# Nanobody recognition of a Bacillus nucleoside 2-deoxyribosyltransferase

The target is nucleoside 2-deoxyribosyltransferase from Bacillus.

Target sequence: MKFYIASSFQNRDLVRVATFLFSQNDFIQAYDWTMNEKAATFEELRYIGEEAKQGIMDADFVVMILPAGKGSHLELGMAMALNKRIYLYSPDEDIYHMDKTITYYFLPELRPFVGQLADFISFVIKCENNNVVLH

Starting nanobody, numbered sequentially like the target: QVQLVESGGALVQPGGSLRLSCAASGFTSELDQMRWYRQAPGKEREWVAGMNLVVDTTSYEDSVKGRFTISRDDARNTVYLQMNSLKPEDTAVYYCNVLAGGFYWGQGTQVTVSS

Computed backbone of the complex, before any changes:
Amino acid sequence: MKFYIASSFQNRDLVRVATFLFSQNDFIQAYDWTMNEKAATFEELRYIGEEAKQGIMDADFVVMILPAGKGSHLELGMAMALNKRIYLYSPDEDIYHMDKTITYYFLPELRPFVGQLADFISFVIKCENNNVVLH
Amino acid sequence: QVQLVESGGALVQPGGSLRLSCAASGFTSELDQMRWYRQAPGKEREWVAGMNLVVDTTSYEDSVKGRFTISRDDARNTVYLQMNSLKPEDTAVYYCNVLAGGFYWGQGTQVTVSS
């Protein structure tokens, strides 16, 4: 199964850890944006955007790692519109607080998780293995 | 039929303890998460604690950390909230919430902490 990880560029190292853990369990990354250099031209920005969009379209499930920026939330919107299975990782409880959360985090197609990244990855792997049986 | 039944709400003195239960029945798929919320009079419903039933991890709202403990009984498909060192500000209706292809809520159970 293919996965796409949406997050901020500042989370590059965390995303690479998650990618490694998923790859150890025979999941394939649809697009690795952590390998991108800083874009210097509008054409490079377009290319990055096209690859990210295609990565989401190719993914069987999408992972969003908080904290994340506006671009990642647009990617969340694309994943939701494409009916992807979506897992939301937060290192803290802010997603459960009314003054810090957003409405989309509570839609039924999202599976939120608060805690340690390794436990989140285990959660996703178990759900995806079980999801094959349930569908 | 899908059903969540909370129980265990009572009137207790400050510093006391209480154990809430949420029994889930009628679900055709495995439950992956269960949460406790509360709503005080005139306030919005707020999250208190959550448990991921797939990996057995827990999380807590800051004001209840160290005082409240969430746990489960697999044999009874039941989740508990052990509330210790109760304070007047813990007074609320406590709701169980389950995510299983949608949000499901129980009826609520009243907890009142008063001298």

All structures and binding effects described here are inferred by computation rather than measured.

## D32→M + G101→Y + F103→Y

With D32→M + G101→Y + F103→Y in place, predicted binding is far weaker than for the starting nanobody, which remains the working design. In CDR1, methionine cannot keep the aspartate's salt bridge to target R111, while the CDR3 tyrosines add bulk near target P108 and F106. The mutant has no reliable pose, and the three effects cannot be separated.

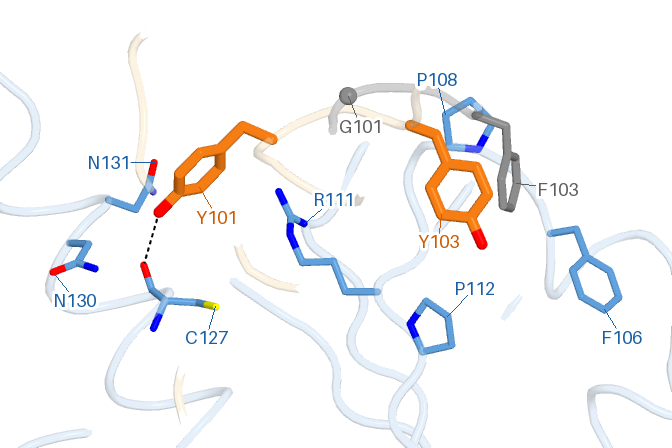
F103→Y and G101→Y near target F106, P108 and R111, with old side chains gray, new ones orange and target residues blue. These views use one predicted model apiece and draw its polar contacts as dashes; some don't hold up in repeat predictions, and the text doesn't count them.

## N52→D

N52→D against the working design gives a large predicted advantage to the working design. The CDR2 asparagine rests against target F113 and F123. Aspartate is nearly the same size, yet no convincing complex emerges, suggesting that burying a charge beside these rings is costly.

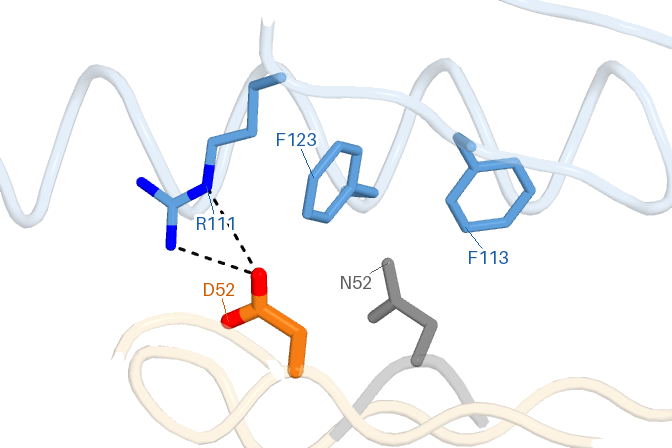
N52→D with target R111, F113 and F123.

## D32→E + Q33→N + L99→F

For D32→E + Q33→N + L99→F, predicted binding holds about level, and the working design stays. Binder E32 still pairs with target R111, and the phenylalanine spreads over target L107, P108, L110 and P112. However, the shorter binder N33 loses the hydrogen bond to the target P112 backbone, and binder K65 loses its salt bridge to target E93. Gains and losses may cancel.

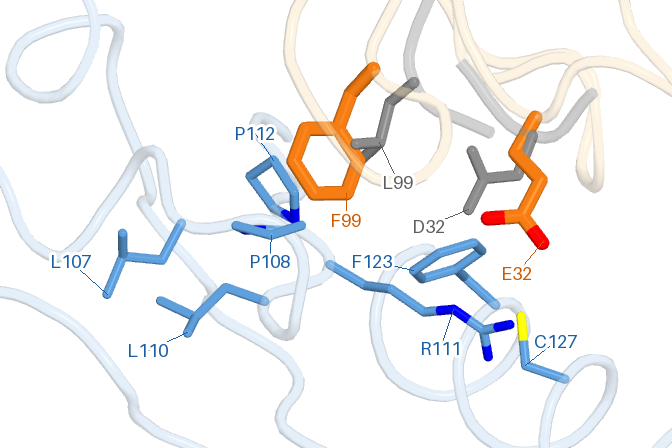
L99→F and D32→E with target L107, P108, L110, R111 and P112.

## F103→M

The computed outcome for F103→M, relative to the working design, is a loss. The original ring lies against target F106, and the mutant cannot be placed with confidence. A flexible methionine probably substitutes poorly for contact between aromatic rings.

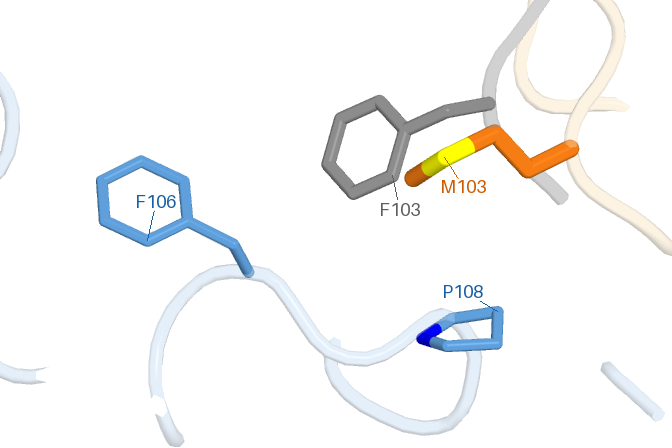
F103→M with target F106 and P108.

## V55→Y

With V55→Y, binding is expected to be much weaker than for the working design. This CDR2 valine nestles among target F113, S122 and F123. The mutant yields no dependable pose, perhaps because tyrosine is too large for that space.

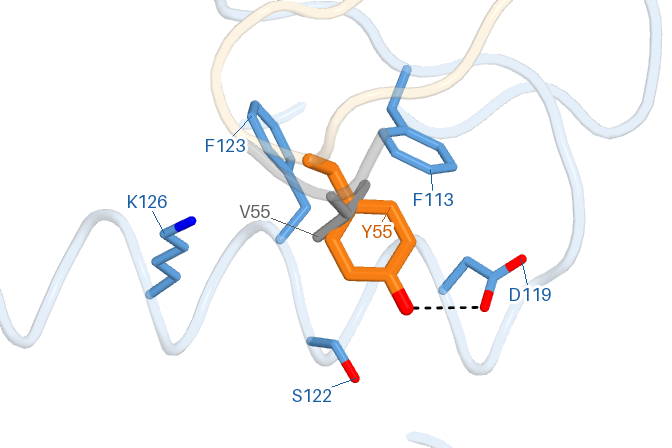
V55→Y with target F113, S122 and F123.

## L99→F

Setting L99→F against the working design gives the predicted advantage to the mutant, which is carried forward. The CDR3 leucine only grazes target L110 and P112, whereas phenylalanine settles against target R111 and P112. The pose shifts, so that binder F103 meets target Y96 as framework W47 leaves it, and binder D62 escapes the like charge of target E93. The broader side chain plausibly fills this surface better, though the repositioning may also contribute.

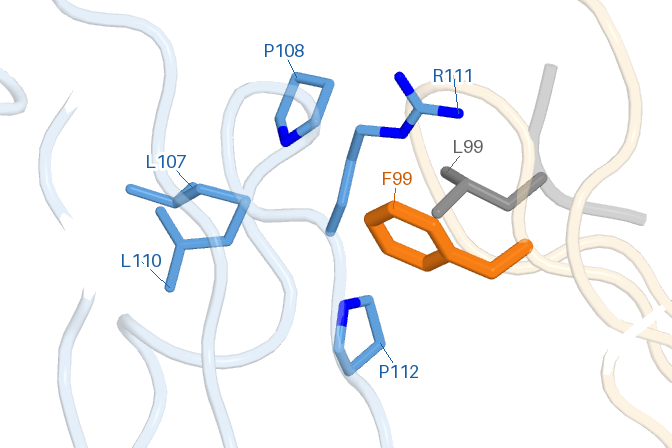
L99→F with target L110, R111 and P112.

## Q33→E + V54→I + T57→V

Under Q33→E + V54→I + T57→V, modelled binding improves greatly, and this mutant becomes the working design. Isoleucine keeps the valine's contacts with target F123 and K126 and also reaches C127. Binder V57 touches target D119, as threonine does. Binder E33 gives up the backbone hydrogen bond to target P112 and merely brushes target Y96.

New salt bridges appear at unmutated positions, from binder E30 to target R111 and from binder R35 to target E93. These and the fuller packing may explain the gain, but no single mutation can be credited.

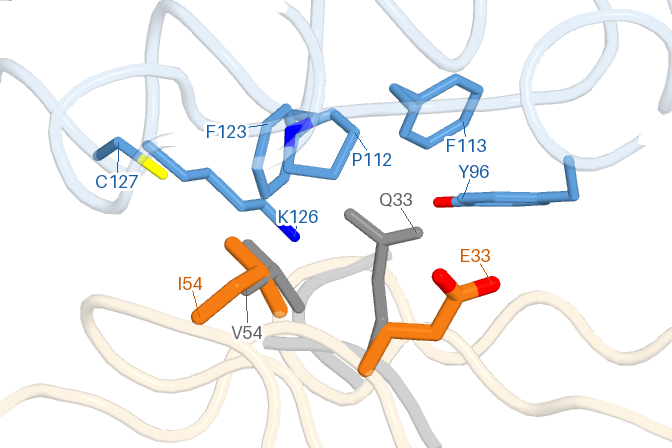
V54→I and Q33→E with target Y96, P112, F123, K126 and C127.

## E30→F + D32→P + G101→P

The predicted result of E30→F + D32→P + G101→P is a heavy loss against the working design. Both carboxylates that pair with target R111 disappear, along with the glutamate's hydrogen bond to target N130. The prolines may also distort CDR1 and CDR3, though there is no trustworthy pose to inspect.

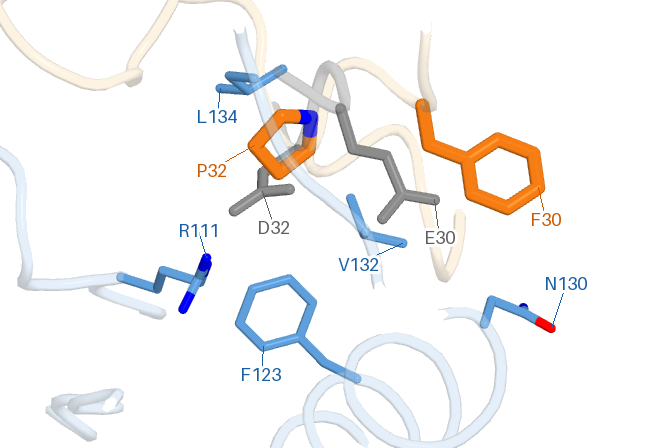
D32→P and E30→F with target R111, F123 and N130.

## D32→A + V57→I + G102→R

With D32→A + V57→I + G102→R in place, computed binding is far weaker than for the working design. Alanine cannot form a salt bridge to target R111, isoleucine adds bulk beside target D119, and arginine replaces a glycine that skims target P108. The binding geometry is unresolved, so the missing charge is only one possible cause.

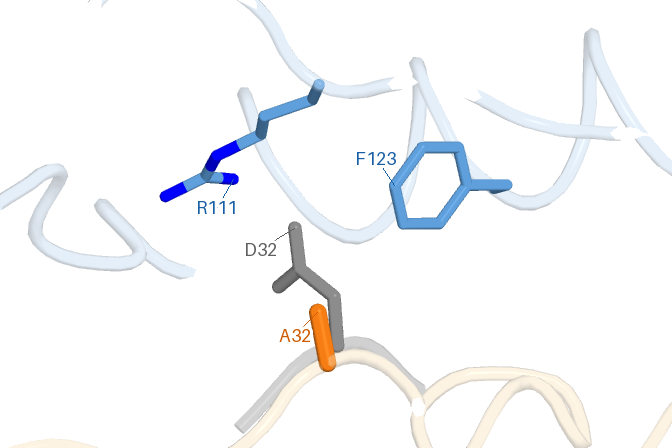
D32→A with target R111 and F123.

## E33→K + G102→P + F103→D

Comparing E33→K + G102→P + F103→D with the working design, the prediction strongly favors the working design. Aspartate puts a charge where a ring meets target Y96, F106 and P112, probably a poor match for this largely nonpolar patch. No clear pose emerges, and the charge reversal in CDR1 or the stiffened CDR3 may share the blame.

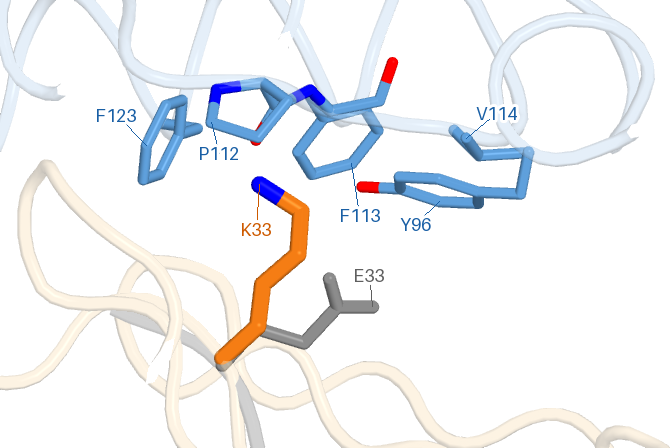
E33→K, with the mutant laid onto the earlier design's pose, near target Y96, P112 and F113.

## R35→V + V55→H + F99→L

For R35→V + V55→H + F99→L, predicted binding worsens sharply. Removing the arginine deprives target E93 of its salt-bridge partner, histidine brings a polar ring toward target S122 and F123, and leucine reverses an earlier favorable mutation. Any of these could explain why the mutant finds no settled placement.

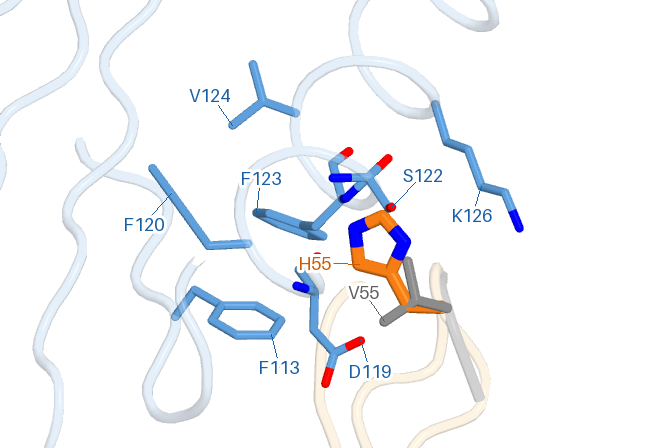
V55→H, with the mutant laid onto the earlier design's pose, near target F113, S122 and F123.

## D32→G + G102→P + F103→Y

The modelled outcome for D32→G + G102→P + F103→Y, relative to the working design, is a large loss. Glycine cannot pair with target R111, and the salt bridges of binder E30 and R35 vanish too. Tyrosine abandons target Y96 and F106 for P108 and a hydrogen bond to the L110 backbone. Binder E33 now pairs with target R111, but the rearranged contacts apparently do not compensate.

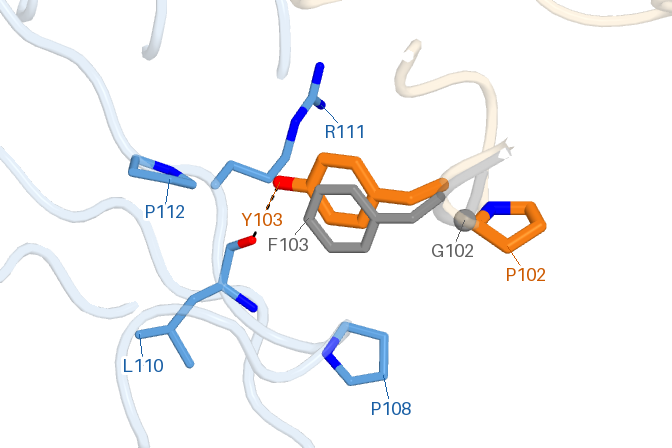
F103→Y and G102→P, with the old binder laid onto the new pose, near target P108, L110, R111 and P112.

## E30→D + R35→M + V55→L

With E30→D + R35→M + V55→L, expected binding is much weaker than for the working design. Aspartate keeps the charge but has less reach toward target R111 and N130, methionine offers no charge to target E93, and leucine may crowd target S122 and F123. Without a credible pose, these explanations remain tentative.

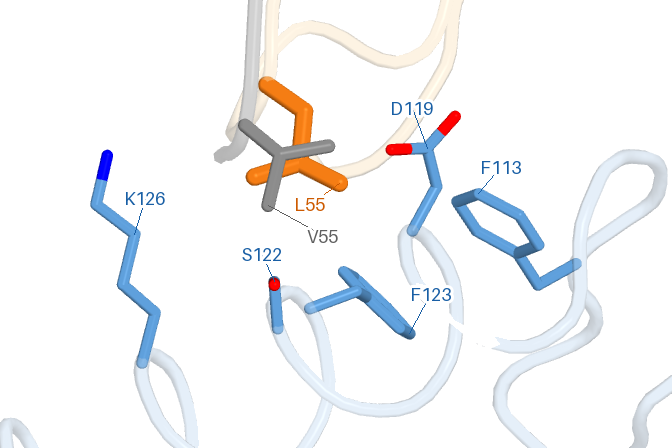
V55→L with target F113, S122 and F123.

## D32→L + V55→I + F99→Y

D32→L + V55→I + F99→Y against the working design leaves the working design far ahead in predicted binding. Isoleucine adds contacts with target F113 and D119, and tyrosine hydrogen-bonds to the target backbone at P108 and L110. Yet leucine merely leans on target R111, and the salt bridges from binder positions 30, 32 and 35 are all gone. The lost charge pairing seems to outweigh the additions.

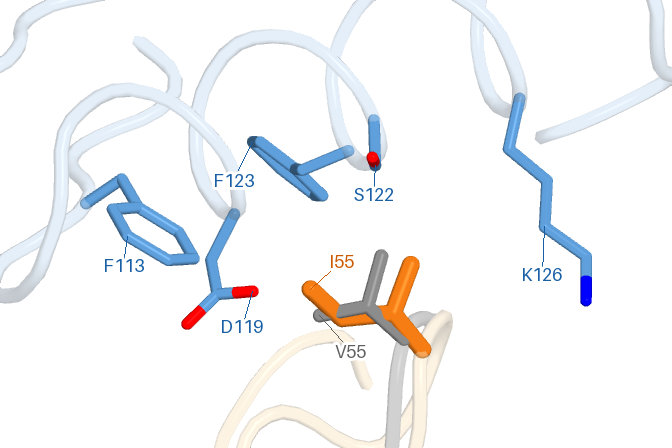
V55→I with target F113, D119, S122 and F123.

## D32→E

With D32→E alone, computed binding worsens greatly. Glutamate keeps the salt bridge to target R111 but loses the aspartate's contact with target F123. Binder E30 also loses its bridge, and binder I54 parts from target C127. The extra methylene probably upsets a close arrangement of neighbors. The earlier tie involving this mutation has different companions and no binder E30 bridge to lose, which may explain the contrast.

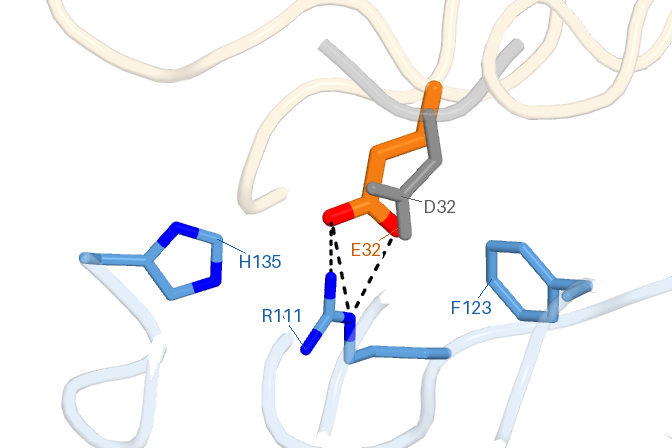
D32→E with target R111, F123 and H135.

## E30→Y + V55→A + G102→L

The predicted outcome for E30→Y + V55→A + G102→L is a steep loss against the working design. Tyrosine removes a charge facing target R111, alanine offers less surface to target S122 and F123, and leucine adds bulk near target P108. The modelled complex is too uncertain to show which matters most.

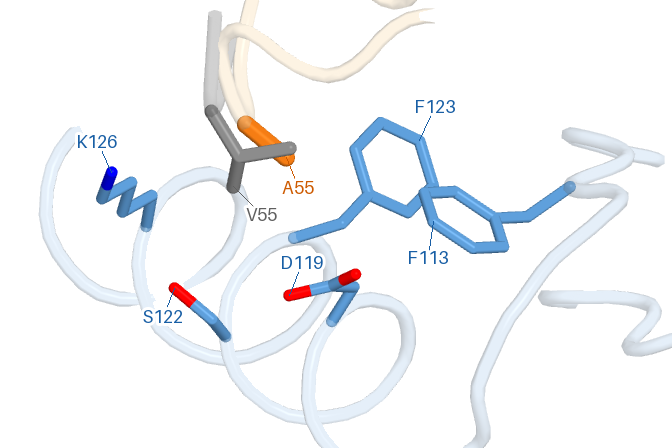
V55→A with target F113, S122 and F123.

## N52→S + V57→E + G102→Y

With N52→S + V57→E + G102→Y in place, predicted binding is far weaker than for the working design. Serine may leave a gap beside target F113 and F123, glutamate may repel target D119, and tyrosine may crowd target P108. No reliable pose is available to distinguish these possibilities.

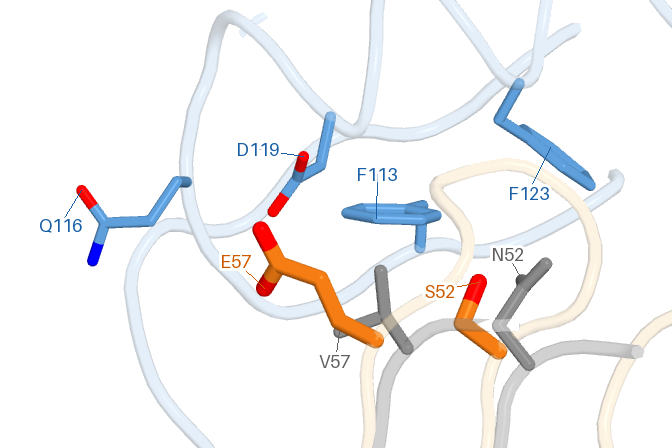
N52→S and V57→E, with the mutant laid onto the earlier design's pose, near target F113, D119 and F123.

## The resulting design

The best design carries L99→F and Q33→E + V54→I + T57→V. It is predicted to bind far better than the starting nanobody, and its interface is modelled with moderate confidence.

Final sequence: QVQLVESGGALVQPGGSLRLSCAASGFTSELDEMRWYRQAPGKEREWVAGMNLIVDVTSYEDSVKGRFTISRDDARNTVYLQMNSLKPEDTAVYYCNVFAGGFYWGQGTQVTVSS

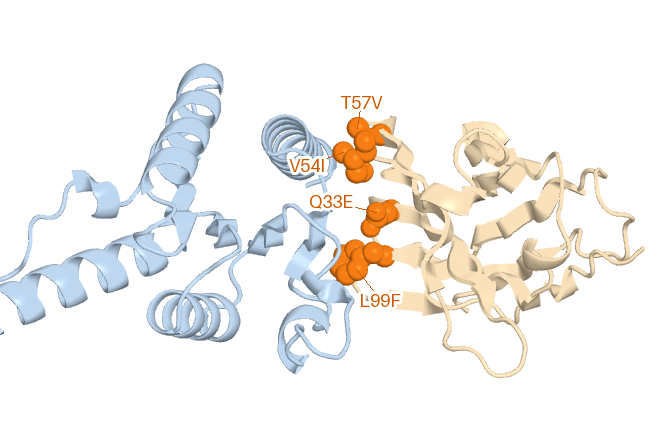
The whole final complex, with the target pale blue, the binder pale orange and side chains that differ from the start as orange spheres.

## What this target wants from a binder

The predictions favor precisely placed charges in CDR1: binder E30 and D32 toward target R111, and binder R35 toward target E93. Length matters as well as charge, since even glutamate is a poor replacement for binder D32 in this arrangement.

In CDR2, they favor compact, uncharged side chains along the target helix bearing F123. Binder N52 meets target F113 and F123, binder I54 extends to target C127, and binder V55 and V57 cover target S122 and D119, respectively. In CDR3, they favor phenylalanine at binder position 99, against target R111 and P112, and at position 103, against target Y96, F106 and P112.

Single mutants argue against a negative charge at binder position 52, a bulky ring at 55 and methionine at 103. Prolines in CDR1 or CDR3 and replacements for the CDR3 glycines also look unfavorable, though they appear only in combinations. New hydrogen bonds and packing are not predicted to pay when they come at the expense of the CDR1 salt bridges.